The target is a TraR/DksA family transcriptional regulator from the Parcubacteria group.

Target sequence: MDKKKIKEKLEQERDVLLEQMKDMGKLNAETNEWEATPEELDSPESDENDKADRFEDFEARSSMMRTLEPRLNNILKALKGLNRESFGKCEVCKKDIENARLEANPAAQTCKNHLEN

Starting minibinder sequence: ESFTSLFVRTLTTVLKVLKSSKTSEEGIEKVLKVVKKYLKVVEKLLNGDDDDDDELEKEFKKIFPDEEDLKFFKDALKNSIKLLRRKLRRRRR

In silico complex, binder last:
């Protein structure tokens, strides 16, 4: 596997994830966790439908953040470890992560037998 | 095409629409249709209902070697639909 191409893929995905997450929230420096923030309104709410709609939007932003943050963390871990001897090894069993898995998802931390419990 | 490339293209397109104050109702609807189409394909692959003759399903099957990436993409697509639907509702008002 070409480490330069892997790095480029990881950096490209990282940049997209960061842009999306910064649009919907912010990094809490004290907890080092991403938190969704409510959308700023251009105009005042006019009725109860607008309030319900905004609440739904905040829930969707929060759900997206919970989906993206673990993936971002794996990407950052993979970038940090690119030059380590352990690169491409399952963190549970230490065997090689399957080539097809790494090509599809360069941020994979485990082989397919040790997916998240 | 790889999962990373598909994911990046898809999220970049969604993000452009969500950030733009000028995207037309038709433009939002077009992106929403594409995201819904991708979600249907991902759900079929997760359920084992894929069709050998469907080119998009065949392409996604090659892109996703395991269910973890399919489930991640599914969740991202679902959340994108919710955000795009809200954007569309506000544009129509």
């Amino acid at each position: 596997m070409d480490k330069k191409k892997i790095k480029e893929k990881l950096e490209q995905e990282r940049d997209v994830l960061l842009e999306q997450m910064k649009d919907m929230g912010k990094l809490n420096a004290e907890t080092n966790e991403w938190e969704a923030t409510p959308e700023e309104l251009d105009s005042p709410e006019s009725d109860e439908n607008d309030k319900a709609d905004r609440f739904e939007d905040f829930e969707a932003r929060s759900s997206m953040m919970r989906t993206l943050e673990p993936r971002l963390n794996n990407i950052l871990k993979a970038l940090k470890g690119l030059n380590r001897e352990s690169f491409g090894k399952c963190e549970v069993c230490k065997k090689d992560i399957e080539n097809a898995r790494l090509e599809a998802n360069p941020a994979a931390q485990t082989c397919k037998n040790h997916l998240e419990n | 095409e790889s999962f990373t490339s598909l994911f990046v293209r898809t999220l970049t397109t969604v993000l452009k629409v969500l950030k733009s104050s000028k995207t037309s109702e038709e433009g939002i609807e077009k992106v929403l249709k594409v995201v819904k189409k991708y979600l249907k394909v991902v759900e079929k692959l997760l359920n084992g209902d894929d069709d050998d003759d469907d080119e998009l399903e065949k392409e996604f099957k090659k892109i996703f070697p395991d269910e973890e990436d399919l489930k991640f993409f599914k969740d991202a697509l679902k959340n994108s639909i919710k955000l795009l639907r809200r954007k569309l509702r506000r544009r129509r008002r």

All structures and effects on binding described here were computed rather than measured.

The variant F3M/N79D scored below the parent sequence. In binder helix 4, N79 had hydrogen-bonded to target S63 and T67; the aspartate instead paired with target R66 in a shifted pose. M3, in helix 1, still lay against target R71, but binder F7 left target E13 and L17. The new salt bridge apparently did not repay these losses.

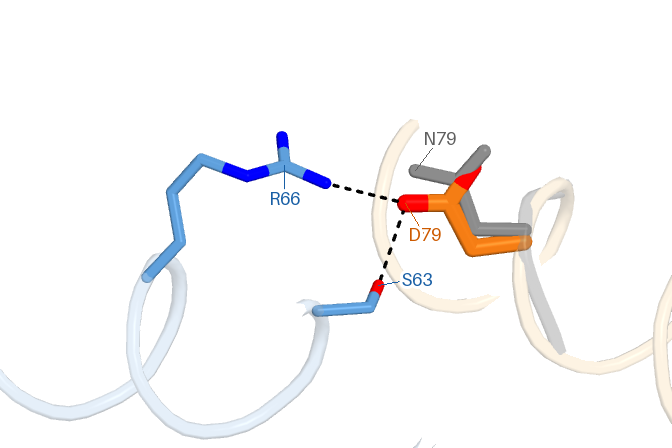
N79D with target S63 and R66, the old binder laid onto the new pose (old side chain gray, new orange, target residues blue). In every panel, a dashed line is a polar contact in that particular model; the description keeps to bonds found in a majority of the models.

I63T scored level with the parent sequence. Both side chains at this helix 3 position only grazed target A104, which probably left little to gain or lose.

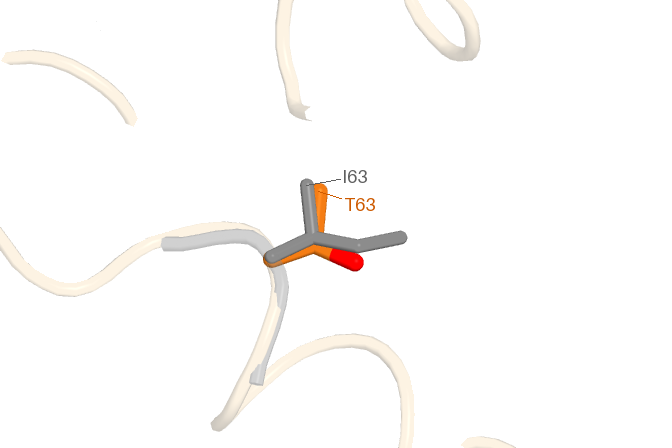
I63T, with no target residue close enough to be drawn.

L11I/L18Y/E68D/R89Q scored below the parent sequence. In helix 1, I11 lost leucine's packing on target V16, and Y18 remained peripheral. In helix 4, D68 gave up a salt bridge to target R101 and sat near the like-charged target E116, while neutral Q89 lost arginine's pairing with target D53 and E56. Any of these losses could have contributed.

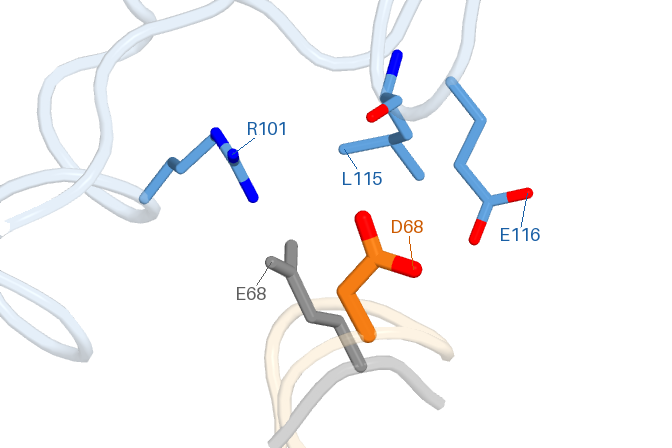
E68D with target R101, L115 and E116.

With V8Q, the score was essentially unchanged. The glutamine in helix 1 kept valine's contacts with target E13 and V16, though not Q12. This partly polar patch seemed to accept either side chain.

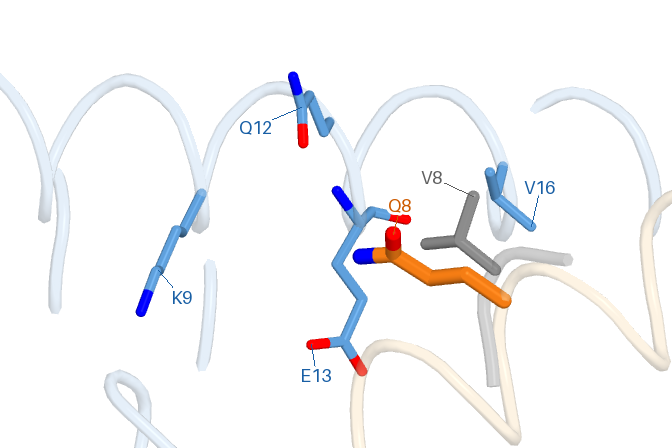
V8Q with target K9, Q12, E13 and V16.

F72Y/K82R scored above the parent sequence, and both helix 4 mutations were carried forward. The ring at 72 stayed against target T67, L68 and R71, while its new hydroxyl hydrogen-bonded to target E13. R82 rested on target A60 as lysine had. Adding a polar bond without sacrificing ring packing is a plausible explanation, although neither mutation was tested alone.

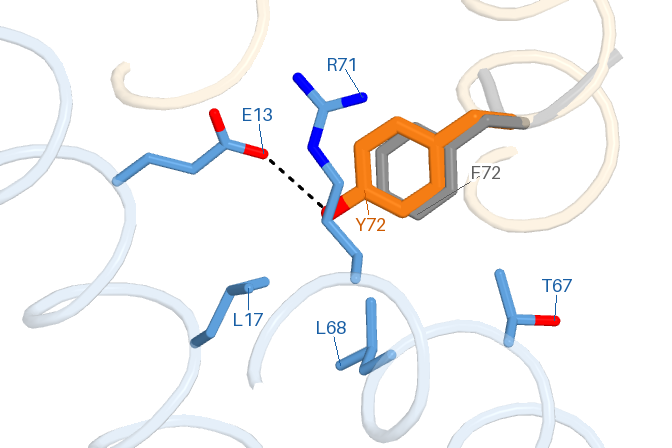
F72Y with target E13, L17, T67, L68 and R71.

T4W/D75S/R86Q/R90H fell far below the parent sequence. Previously, binder T4 had touched target K9, D75 had lain against target T67, and R90 had brushed target L41. Binder R86 had formed salt bridges with target E39, D53 and D57, which glutamine cannot do. The variant could not be placed reliably on the target, so the cause remained unresolved.

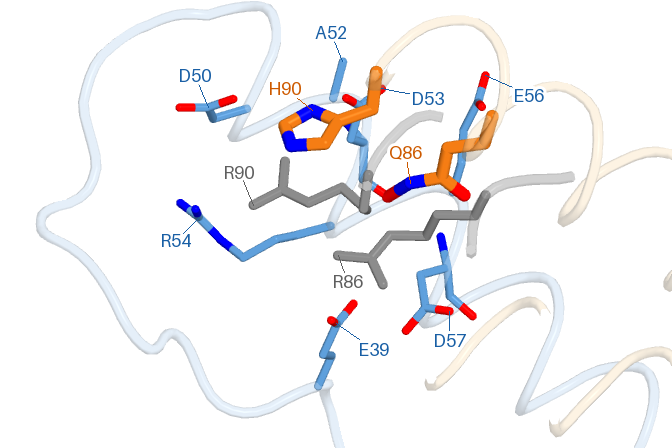
R86Q/R90H with target residues including E39, D53 and D57.

L11V/L18V/Y72W/N79L also scored far below the parent sequence. W72 kept contact with target R71 but lost the bond to E13 and the packing on T67 and L68. L79 still covered target S63 and M64 but could not reproduce asparagine's hydrogen bonds. The pose shifted, bringing V11 onto target M64, while V18 stayed marginal. The lost polar bonds may have helped hold the helices in register.

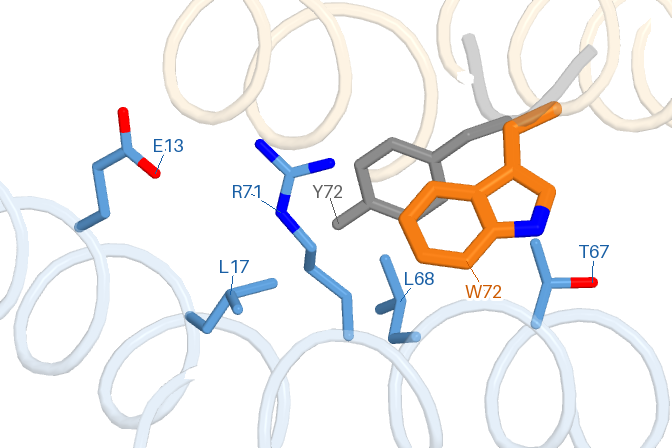
Y72W with target E13, L17, T67, L68 and R71.

For L11A/R89K, the score dropped far below that of the parent sequence. The binder adopted a different pose, with A11 on target M64, whereas leucine had lightly touched target V16 and Q20. K89 kept its charge but not the salt bridges to target D53 and E56. Side-chain size and shape may therefore matter at one or both positions.

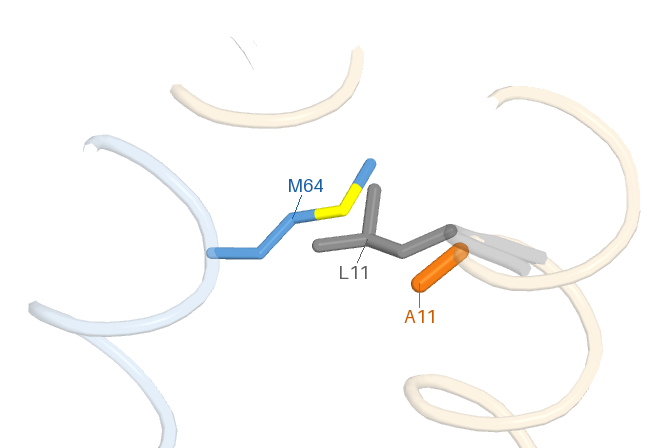
L11A with target M64, the old binder laid onto the new pose.

D66E/A76I scored about the same as the parent sequence. In the loop before helix 4, the longer acid switched its salt bridge from target R101 to K112. I76 packed against target T67 and L68, where alanine had made little contact, but binder Y72 lost target L68. Gains and losses may have cancelled.

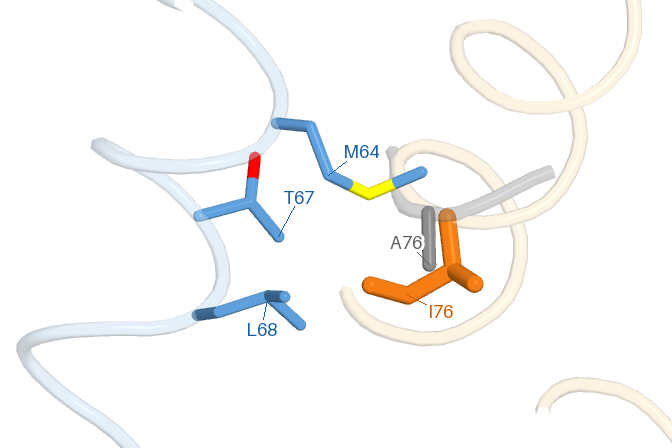
A76I with target M64, T67 and L68.

F3H/L83F/R86E/R89Y scored far below the parent sequence. In a shifted pose, H3 met target K9, and F83 extended leucine's contact with target A60 to E59, S63 and M64. However, E86 lost arginine's salt bridges and lay near target E56, and Y89 had no lasting partner. Reversing a charge beside an acidic surface was a likely liability.

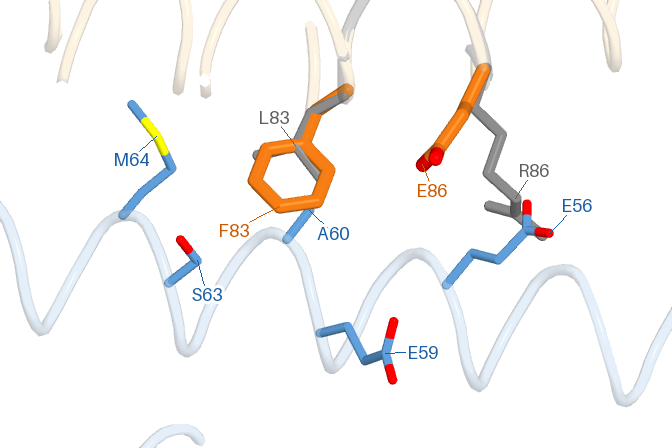
L83F/R86E with target E56, E59, A60, S63 and M64, the old binder laid onto the new pose.

The single mutation F7L put the score far below that of the parent sequence. Phenylalanine had spanned target E13, V16 and L17. Leucine lay on target L68 instead, and as the pose shifted, binder L15 left target E19 and Q20. The broad ring appears to seat helix 1 in a way that a smaller hydrophobic group could not.

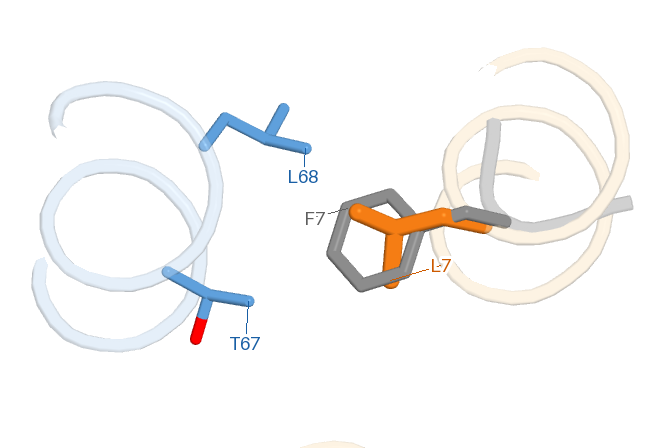
F7L with target T67 and L68, the old binder laid onto the new pose.

L18N/D69W/A76G/N79D scored below the parent sequence. W69 replaced a salt bridge to target R71 with packing on target P70, R71 and N74. D79 retained hydrogen bonding only to target S63, while N18 and G76 made slight contact, and the pose shifted. Added aromatic surface seemingly failed to offset the lost polar contacts, and glycine may also have loosened helix 4.

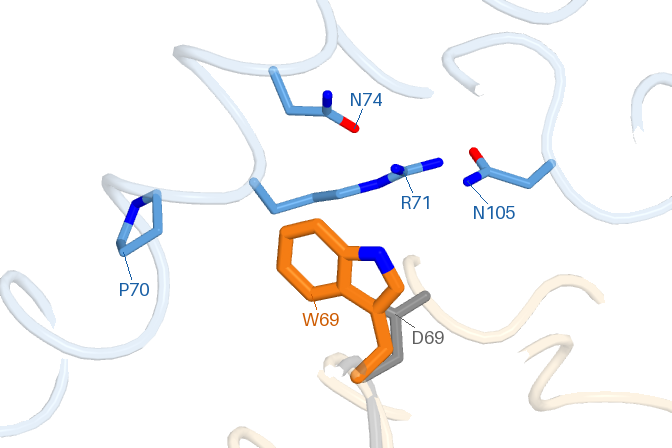
D69W with target P70, R71, N74 and N105, the old binder laid onto the new pose.

F3Y/R90K came in below the parent sequence. Y3 packed on target R71, which phenylalanine had only skimmed, and K90 gained a salt bridge to target E39. Elsewhere, binder F7 lost target V16, and Y72 lost its bond to target E13. These indirect losses may have outweighed the local gains.

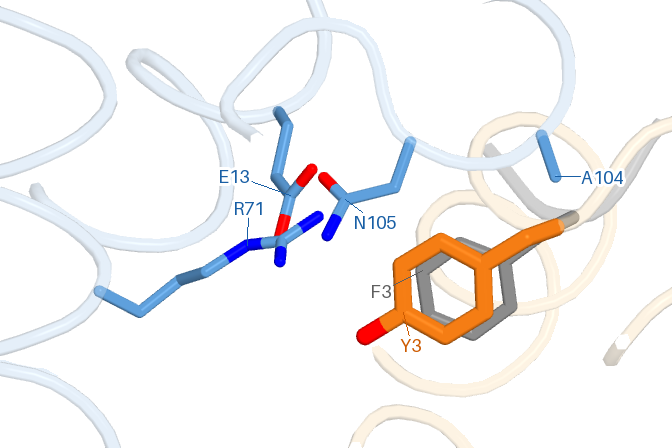
F3Y with target E13, R71, A104 and N105.

F3I/R90F likewise scored below the parent sequence. I3 packed against target A104 and N105 and formed a backbone hydrogen bond with A104, while F90 hardly reached target D53. Binder F7 again lost target V16, and D69 lost its salt bridge to target R71. Closer contact at position 3 may have disturbed more useful interactions nearby.

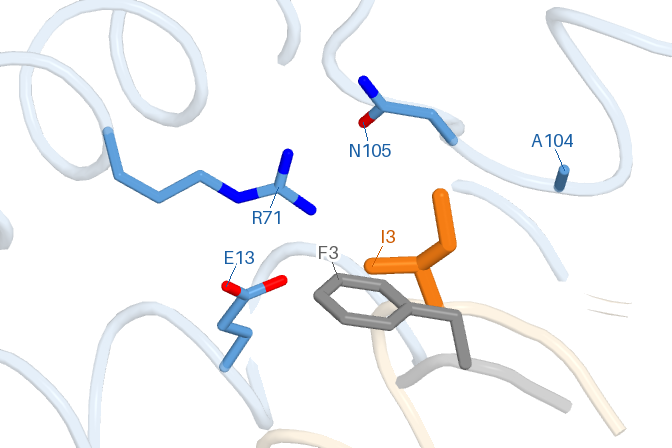
F3I with target E13, R71, A104 and N105.

A76V scored above the parent sequence and was retained. Valine packed against target M64, which alanine had scarcely reached. Binder L11 also settled onto target V16 and Q20, and R90 paired with target D42. A modest increase in hydrophobic volume probably filled spare room without displacing neighbors, whereas the larger isoleucine had coincided with lost contacts.

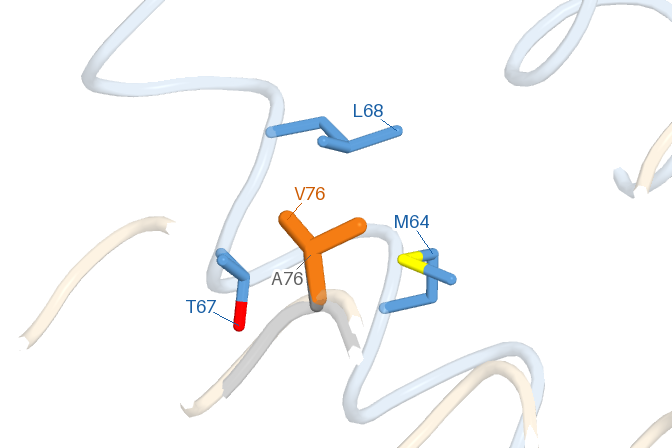
A76V with target M64, T67 and L68.

S5E left the score about where it was. Neither side chain at this helix 1 position made persistent contact with the target, consistent with a tolerant site outside the interface.

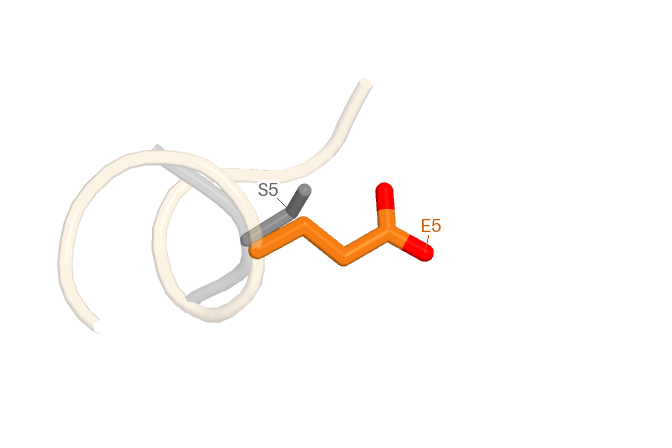
S5E, with no target residue close enough to be drawn.

T12W/L15R/E68D/R86H scored above the parent sequence, and the whole set was kept. W12 covered target V16 and E19, where threonine had only brushed V16. R15 preserved leucine's packing on target E19 and Q20 and added salt bridges to E19 and D23, suiting that acidic stretch. This time D68 kept the bridge to target R101. H86 exchanged arginine's salt bridges for hydrogen bonds to target E39 and D53, suggesting that a full positive charge was not essential there. No mutation could be credited individually.

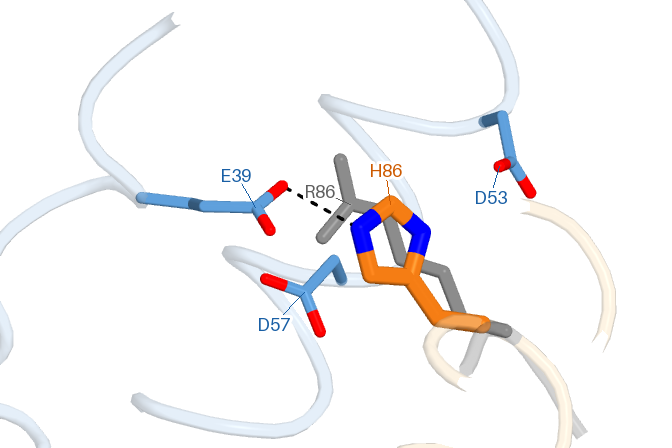
R86H with target E39, D53 and D57.

This variant, T12W/L15R/E68D/F72Y/A76V/K82R/R86H relative to the start, was the best overall. It scored far above the starting design, and its interface was predicted with confidence.

Final sequence: ESFTSLFVRTLWTVRKVLKSSKTSEEGIEKVLKVVKKYLKVVEKLLNGDDDDDDELEKEFKKIFPDEDDLKYFKDVLKNSIRLLRHKLRRRRR

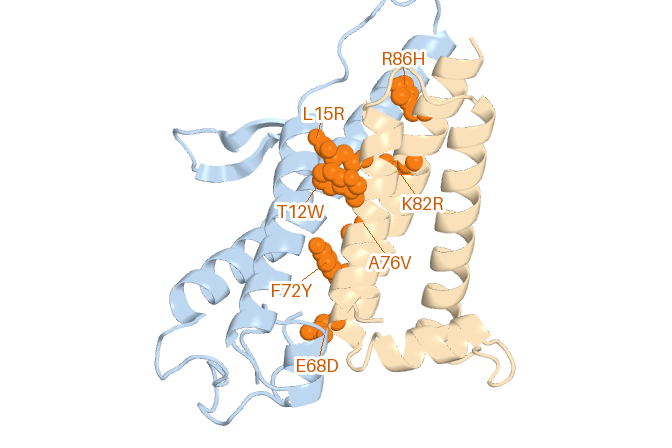
The final complex, with the target pale blue, the binder pale orange and side chains that differ from the start as orange spheres.

For this target, the predictions favor an interface carried by binder helices 1 and 4, with hydrophobic packing flanked by complementary charges. The clearest evidence, from single mutations, supports phenylalanine at 7 against target E13, V16 and L17, and valine at 76 against target M64.

The other preferences rest on combined mutations. In helix 1, they are leucine at 11 and tryptophan at 12 over target V16, and arginine at 15 facing target E19 and D23. Acids at 66, 68 and 69 complement target R101 and R71. Tyrosine at 72 joins ring packing to a bond with target E13, and asparagine at 79 bonds to target S63. The target's acidic patch of E39, D53, E56 and D57 suits arginine at 82 and 89, and histidine or arginine at 86.

Positions 5, 8 and 63 tolerated the polar mutations tried. The predictions argue against shrinking F7 and, less directly, against placing an acid at 86 or replacing L11, N79 or R89. Changes to F3, L18 and R90 also appeared only in lower-scoring variants, despite their light contacts. New contacts generally did not help when they came with a shifted pose or the loss of established ones.